# Designing a minibinder for ribosome-binding factor A

The target is bacterial ribosome-binding factor A.

Target sequence: MSQGSRRERVADLLRSELSELLTRTVKDPGLGFVTLTRVDLTADLQHARVYYTCIGDQQACQNSAKALERAAPFLRRQIGKRLHLKRIPELRFNFDESIGHHERIQELLDGLGLSAQANQATLNDDDAE

Starting binder: SDAEILARYIRSLEYLEKLLKIALRMLKRQGASDDLIREVEFYIKETRDMIDQNIAQYIALQQ

The predicted pose of the binder on its target:
Amino acid sequence: MSQGSRRERVADLLRSELSELLTRTVKDPGLGFVTLTRVDLTADLQHARVYYTCIGDQQACQNSAKALERAAPFLRRQIGKRLHLKRIPELRFNFDESIGHHERIQELLDGLGLSAQANQATLNDDDAE
Amino acid sequence: SDAEILARYIRSLEYLEKLLKIALRMLKRQGASDDLIREVEFYIKETRDMIDQNIAQYIALQQ
Repeated sequence: MSQGSRRERVADLLRSELSELLTRTVKDPGLGFVTLTRVDLTADLQHARVYYTCIGDQQACQNSAKALERAAPFLRRQIGKRLHLKRIPELRFNFDESIGHHERIQELLDGLGLSAQANQATLNDDDAE
Repeated sequence: SDAEILARYIRSLEYLEKLLKIALRMLKRQGASDDLIREVEFYIKETRDMIDQNIAQYIALQQ
């Protein structure tokens, strides 16, 4: 019976279009390596939380956060031009501390006995390779 | 360096993609539901997209 909600479809479109705009159009020198992971829309479609990951040290990620805040009004206007939406939500960028589907993925891997040492081999590895 | 950090991140994503592909094979052998199979396939695609995006940024750093 249920199909994907309009809210979910709009969120997917926003993620895709915002990713393209960040890669091709935003020229803020403070913007570093940013990957958009998901978009949450409020039920009234007036606000969008755009979640992202960031690569770099603490300062680089803080600079990227500030660059995203500066770009938000421009990005909203560009989204309005690209998407034929009756209402364009306000954009708020949040660092993805609970990363998109990471908890669900970890549960899957744990249940199969494939617990990854990914966090050891990735962002929290203090040992030099 | 930014390139070194990015390379480590790409390698970690590649490892995650490998584990997800193993998980998919195990779930298929166990007769897991179509919904669960599609969910894992989605995560594999999501991880590959992140890898590709970060490789593109890595290449841009080399120019």

All structures and outcomes here are computed predictions, untested by experiment.

## 1. What does Tyr15Phe + Phe42Leu + Tyr43Phe + Met50Phe do?

The variant underperforms in silico, so the starting design remains the baseline, the best design so far. On the binder's second helix, Tyr43 originally rests against target His101, Arg104, Ile105 and Leu108, and Phe42 also meets His101. Trimming both side chains may loosen this patch, but the variant cannot be placed reliably, so its contacts are unknown.

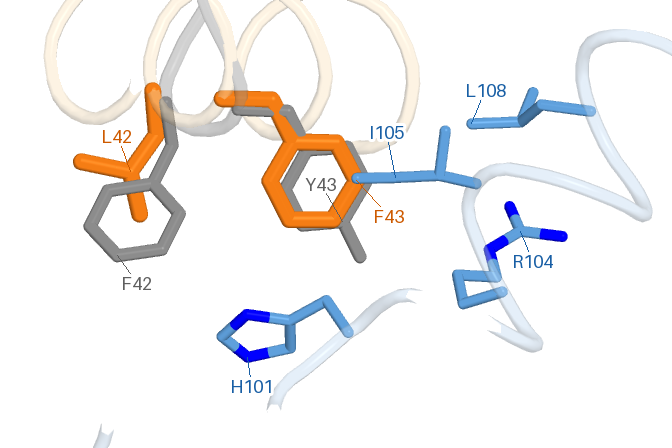
Tyr43Phe and Phe42Leu overlaid on the baseline pose, with old side chains gray, new ones orange, and target His101, Arg104, Ile105 and Leu108 blue. Here and below, any dashes link polar atoms that lie close in one sampled model; the text goes by what most predictions agree on, which may be fewer bonds.

## 2. How does Ser12Tyr + Tyr15Met + Gln53Glu + Gln57Trp fare?

Predicted affinity is about the same, and the baseline stays. Binder Gln53, which lies against target Thr35, gains a charge, while Gln57, against target Phe33, becomes a bulky aromatic. The variant's position is uncertain, and the contacts do not explain the unchanged result.

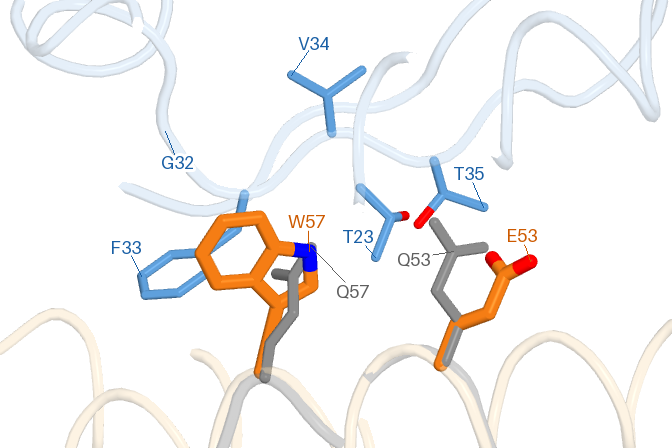
Gln53Glu and Gln57Trp overlaid on the baseline pose near target Phe33 and Thr35.

## 3. Does Leu27Glu + Phe42Met make a difference?

It performs on a par with the baseline in silico and is not kept. Binder Glu27 leans on target Leu112 as leucine did, presumably through its carbon stem. Met42 only grazes target His101, and binder Tyr43 loses target Leu108, so some loosening here seems tolerable.

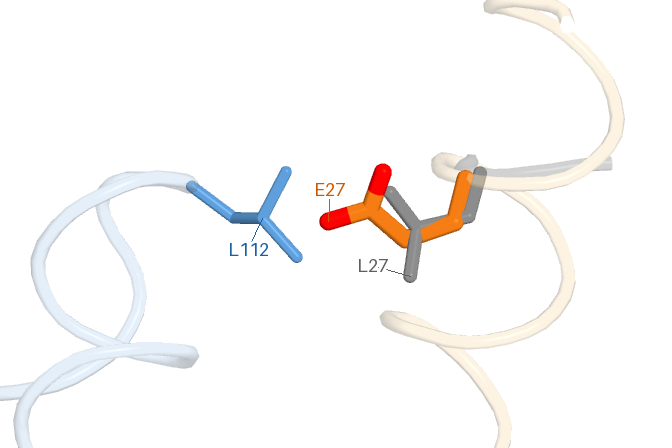
Leu27Glu beside target Leu112, with the old binder overlaid on the new pose.

## 4. What comes of Ser12Thr + Leu19Phe + Met26Asn + Gln57Ile?

Predicted affinity decreases, and the variant is dropped. In the baseline's first helix, Leu19 meets target Leu109, and Met26 meets target Leu112 and Leu114. A rigid ring or a short polar amide may fit these leucines poorly, though no dependable model of the complex confirms it.

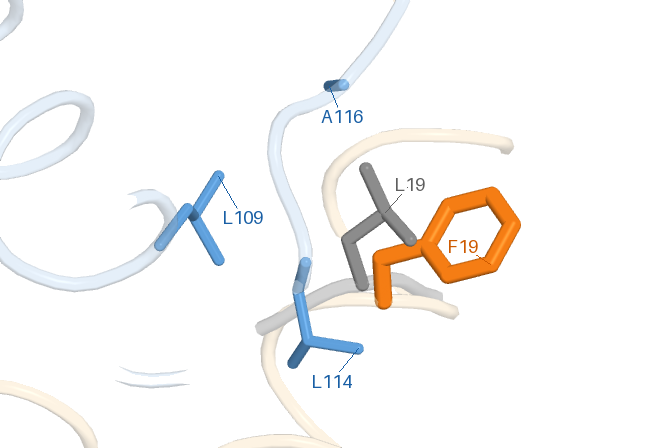
Leu19Phe overlaid on the baseline pose near target Leu109, Leu114 and Ala116.

## 5. What happens with Glu39Phe + Val40Lys + Asn54Lys?

The variant underperforms the baseline in silico, and its binding mode is unresolved. Binder Glu39 originally forms a salt bridge with target Arg104. Removing that acid and adding a neighboring lysine could set positive charge against the arginine, although Asn54Lys, near target Thr35 and Ile55, may also contribute.

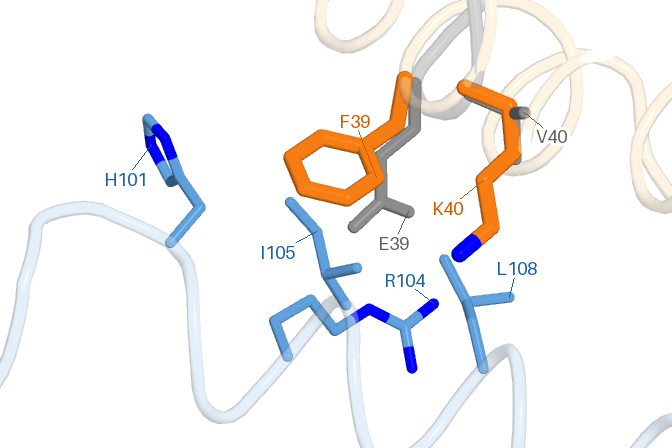
Glu39Phe and Val40Lys overlaid on the baseline pose near target Arg104 and Leu108.

## 6. How does Asp2Lys + Ser12Tyr + Met26Phe + Gln53Tyr compare?

Computed affinity falls, leaving the baseline in place. Binder Asp2 originally touches target Phe33, Met26 touches target Leu112 and Leu114, and Gln53 touches target Thr35. The added rings might crowd the interface, but without a trustworthy placement that remains a guess.

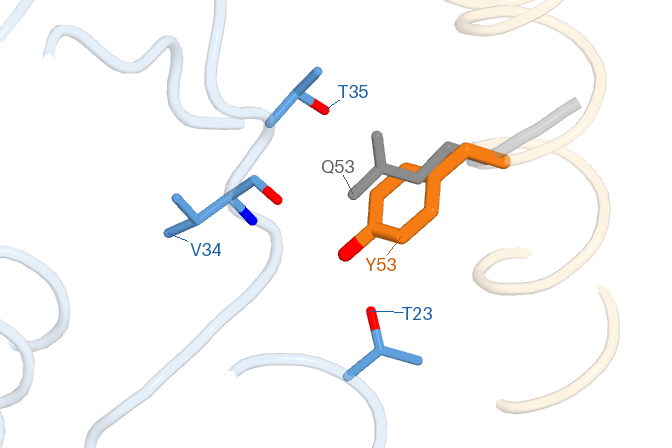
Gln53Tyr overlaid on the baseline pose near target Thr23, Val34 and Thr35.

## 7. Where does Leu19Ile + Tyr43Met + Glu46Leu + Gln53Trp lead?

It leads to lower predicted affinity and is discarded. Leucine cannot make the hydrogen bond from binder Glu46 to target His101, and methionine lacks the broad ring that Tyr43 lays against the target helix. Either loss could matter, but the new contacts cannot be established.

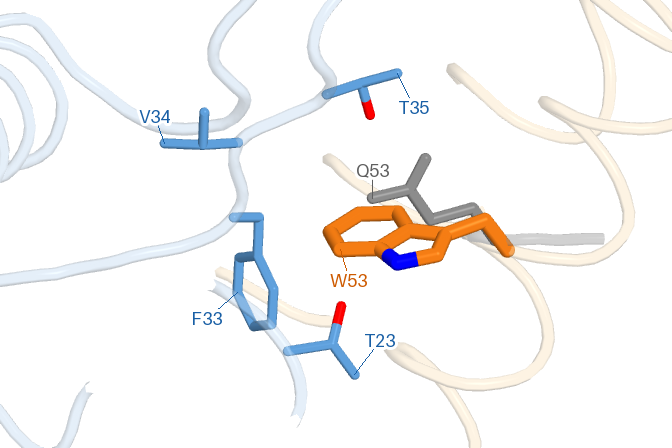
Gln53Trp overlaid on the baseline pose near target Thr23, Phe33 and Thr35.

## 8. What is the effect of Ser12Glu + Leu16Glu + Ala23Ile + Glu46Ser?

In silico, this variant underperforms the starting design, and its orientation is unclear. Binder Leu16 originally brushes target Ile105 and Leu109, nonpolar neighbors that may accommodate a charge poorly. Ile23 adds bulk near the target's leucines, and Ser46 is probably too short to reach target His101.

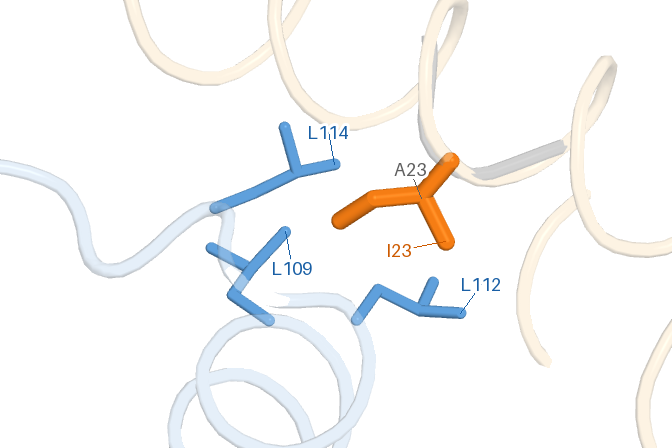
Ala23Ile overlaid on the baseline pose near target Leu109, Leu112 and Leu114.

## 9. What does Asp49Phe + Gln53Thr do?

The pair outperforms the starting design in silico and becomes the baseline. Binder Asp49 has no lasting contact, whereas Phe49 settles against target Ile99, a natural hydrophobic partner. The shorter Thr53 only skims target Arg15 and Thr35, and binder Tyr43 loses target Leu108. The new ring plausibly supplies the gain, but neither mutation is tested alone.

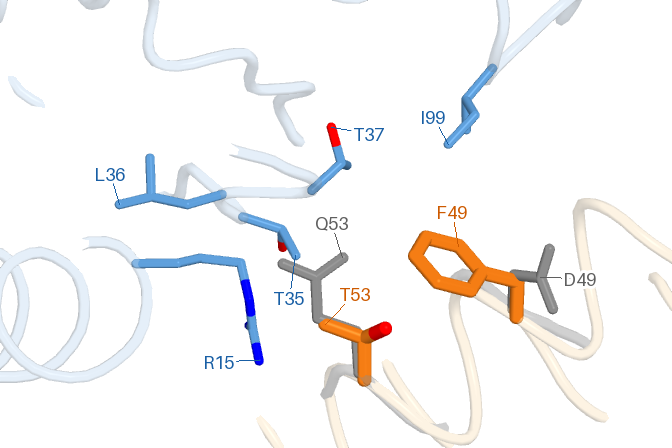
Gln53Thr and Asp49Phe near target Arg15, Thr35 and Ile99, with the old binder overlaid on the new pose.

## 10. How does Met26Gln + Met50Phe fare?

Predicted affinity decreases, so the baseline keeps its methionines. Binder Met26 lies against target Leu112 and Leu114, and Met50 against target Thr35. One site becomes more polar and the other more rigid, which this particular baseline may not accommodate. The variant's own geometry is too uncertain to tell.

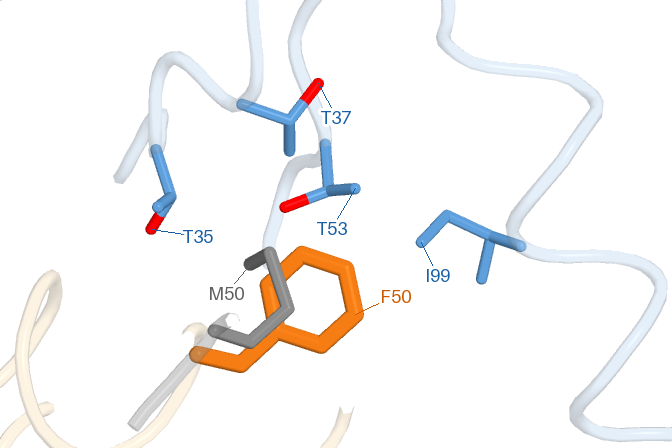
Met50Phe near target Thr35, Thr37, Thr53 and Ile99.

## 11. What comes of Ile5Leu + Leu16Arg + Glu39His + Glu46Phe?

The variant underperforms in silico and is set aside. In the baseline, binder Glu39 pairs with target Arg104, while Glu46 touches target Ile99 and hydrogen-bonds to His101 and the Gly100 backbone. Replacing both acids probably disrupts that polar network, though no reliable new arrangement emerges.

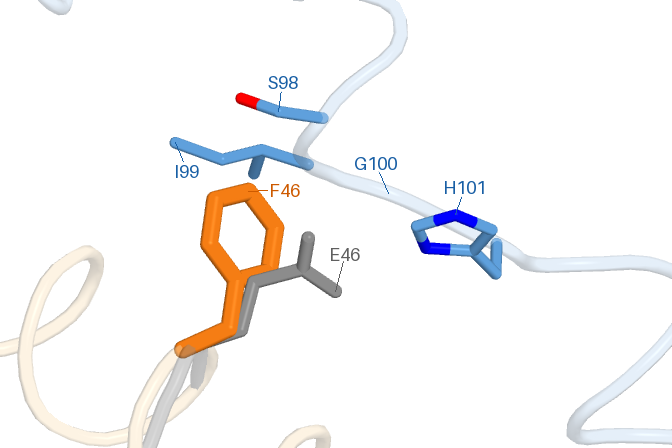
Glu46Phe overlaid on the baseline pose near target Ile99, Gly100 and His101.

## 12. What happens with Met26Gln + Leu61Ala?

Modelled affinity drops, and the baseline stands. Both mutations remove hydrophobic surface, from binder Met26 against target Leu112 and Leu114 and from binder Leu61 against target Thr23. Perhaps nothing here compensates, but the variant cannot be positioned well enough to check.

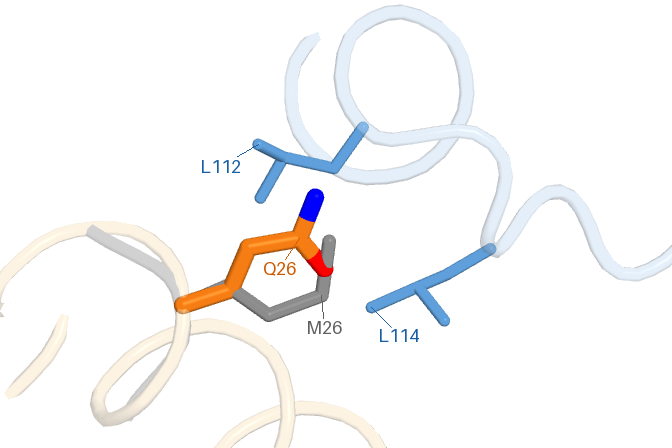
Met26Gln overlaid on the baseline pose near target Leu112 and Leu114.

## 13. How does Leu16Gln + Ala60Val + Leu61Ala compare?

Predicted affinity increases greatly, and all three mutations enter the baseline. The binder shifts on the target. Its Val60 reaches target Thr23, where alanine made no steady contact, and position 61 moves from Thr23 to target Phe33. Binder Gln16 sits firmly against target Ile105, which leucine only brushed.

Elsewhere, binder Ile5, Tyr15 and Leu20 gain target Ile55, Ala116 and Ile105, respectively, while Glu46 loses its hydrogen bond to target His101. Leu61Ala also appears in variant 12, so its value may depend on its partners, perhaps on valine taking over at Thr23.

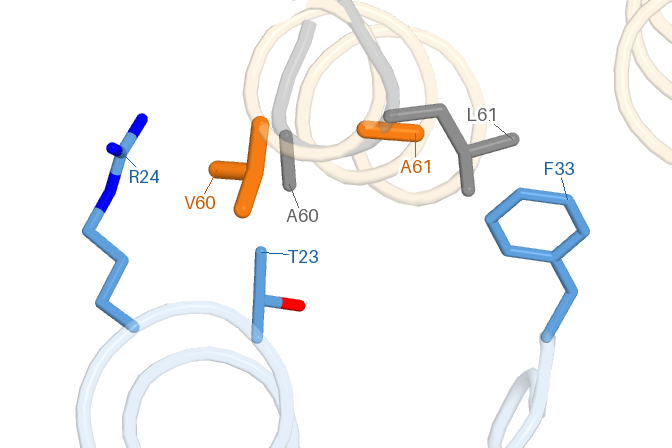
Leu61Ala and Ala60Val near target Thr23, Arg24 and Phe33, with the old binder overlaid on the new pose.

## 14. What is the effect of Leu20Val + Asn54Val + Gln57Glu + Ala61Arg?

It underperforms by a wide margin in silico and is not kept. In the baseline, binder Asn54 hydrogen-bonds to target Thr35, and Gln57 to the backbone of target Val34. Valine's side chain cannot hydrogen-bond, and glutamate lacks glutamine's donor group. Binder contacts from Leu20 to target Ile105 and from Ala61 to target Phe33 are also at risk. With the complex unresolved, no single cause stands out.

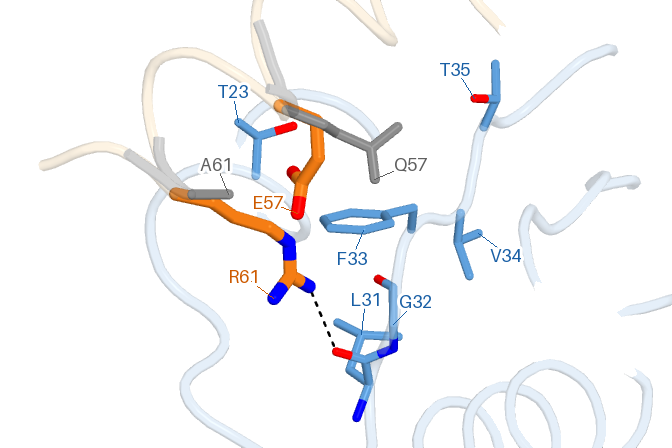
Gln57Glu and Ala61Arg near target Thr23, Phe33 and Val34.

## 15. Does Tyr9Phe + Glu39Lys make a difference?

Predicted affinity decreases sharply, so the baseline holds. Binder Phe9 keeps tyrosine's contact with target Ile55, but Lys39 gives up the salt bridge to target Arg104 and merely grazes Leu108. Other contacts rearrange, with binder Gln16 gaining target His102 and Ile22 losing target Leu114. Repulsion between lysine and arginine is a plausible cause, though the missing tyrosine hydroxyl cannot be excluded.

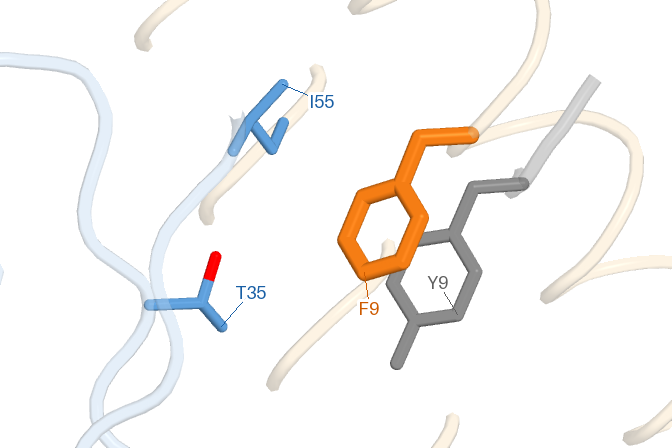
Tyr9Phe near target Thr35 and Ile55.

## 16. Where does Ala3Ile + Ile5Glu + Met26Gln + Met50Phe lead?

This variant outperforms the baseline in silico and replaces it. Binder Ile3 presses against target Phe33, which alanine hardly reached. Glu5 keeps the contact with target Ile55 and adds a hydrogen bond to the Gly56 backbone. Phe50 spans target Thr35 and Thr37, where methionine covered only Thr35.

These gains apparently outweigh binder Gln26 easing away from target Leu112 and Leu114, and Tyr15 losing target Ala116 and Leu123. Met26Gln + Met50Phe underperforms in variant 10, so the shifted pose or the accompanying mutations probably make the difference.

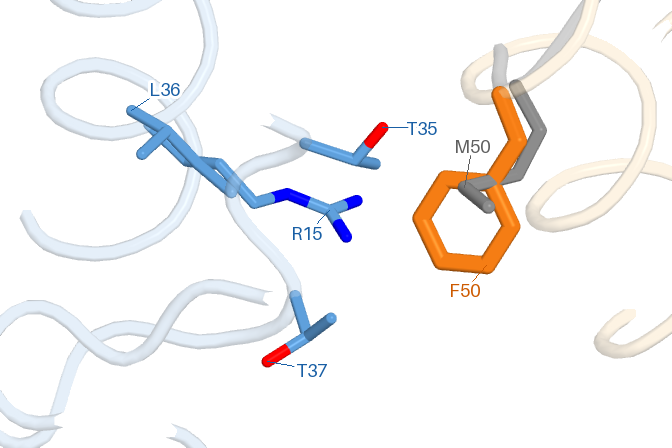
Met50Phe near target Arg15, Thr35, Leu36 and Thr37.

## 17. What does Glu5Lys + Val40Gly + Phe50Trp + Ala56Leu do?

Computed affinity falls steeply, and the variant is dropped. Binder Lys5 still touches target Ile55 but loses the bond to Gly56. Gly40 gives up most of valine's contact with target Leu108 and may destabilize its own helix. Trp50 covers the same target threonines as phenylalanine, and closer contact from Leu56 to target Thr23 and Arg24 does not rescue the combination.

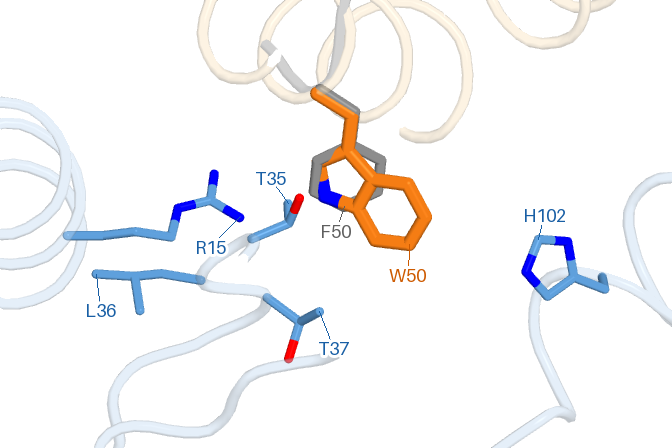
Phe50Trp near target Arg15, Thr35, Thr37 and His102.

## 18. How does Glu39Asp + Ala61Ser fare?

Predicted affinity is essentially unchanged, and the baseline stays. Binder Ser61 meets target Phe33 as alanine does, while the shorter Asp39 loses the salt bridge to target Arg104. Nearby contacts reshuffle, with binder Tyr43 trading target His101 for Leu108. The bridge thus seems dispensable, suggesting that its loss alone does not explain variant 15.

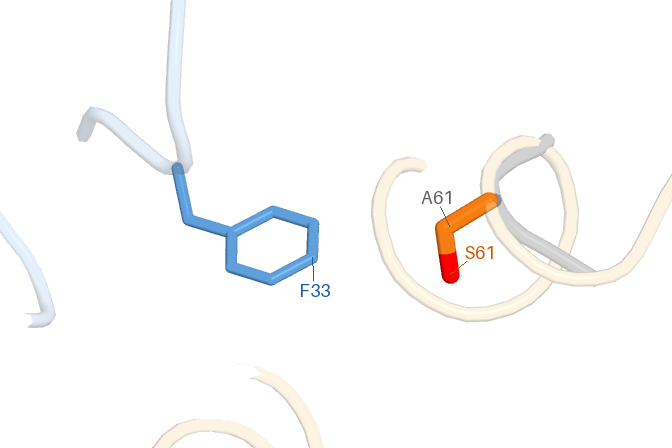
Ala61Ser beside target Phe33.

## 19. What happens with Asp2Ala + Phe50Ile?

The pair underperforms in silico and is not adopted. Binder Ala2 preserves the contact with target Phe33, but Ile50 reaches only target Thr35 and loses Thr37. A flat ring may cover this strand better than a branched side chain, although removing Asp2 could also contribute.

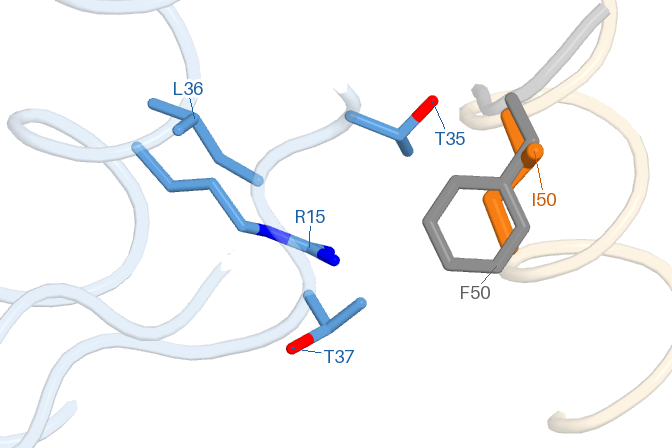
Phe50Ile near target Arg15, Thr35, Leu36 and Thr37.

## What does this target want from a binder?

The best design is variant 16, which far outperforms the start in silico. It carries Ala3Ile + Ile5Glu + Leu16Gln + Met26Gln + Asp49Phe + Met50Phe + Gln53Thr + Ala60Val + Leu61Ala.

Final binder: SDIEELARYIRSLEYQEKLLKIALRQLKRQGASDDLIREVEFYIKETRFFIDTNIAQYIVAQQ

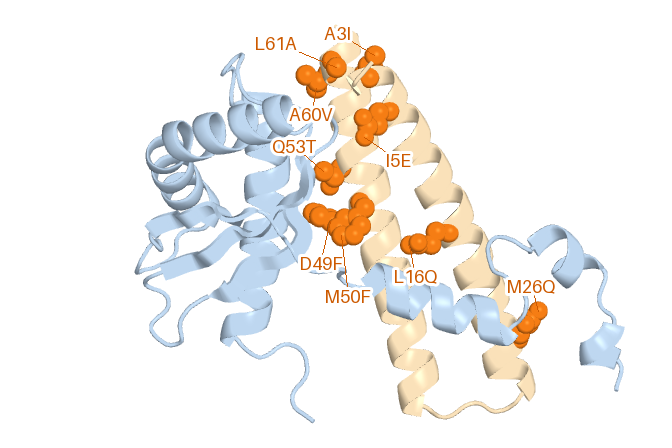
The final complex, with the target pale blue, the binder pale orange and side chains that differ from the start as orange spheres.

Because every variant combines mutations, preferences at single positions are inferences. Around target Phe33 and Thr23, the predictions favor a snug, mostly nonpolar surface, supplied by binder Ile3, Leu6, Val60 and a small residue at 61. At target Ile55 and Gly56, they favor binder Tyr9 and a hydrogen-bond acceptor such as Glu5.

Along the target strand from Val34 to Thr37, the favored binder combines the amides of Asn54 and Gln57 with the ring of Phe50. Nearby, binder Phe49 now rests on target Arg15 and Ser16, and Glu46 forms a salt bridge with that arginine.

The target stretch from His101 to Leu114 takes mainly hydrophobic partners: binder Leu19, Leu20, Ile22, Leu27, Val40, Phe42 and Tyr43, joined by neutral Gln16. An acid at binder position 39 suits the area near target Arg104, even without a salt bridge.

The predictions disfavor combinations that put lysine at binder position 5 or 39, a charge at 16 or glycine at 40, along with those that remove the amides at 54 and 57 or the ring at 50.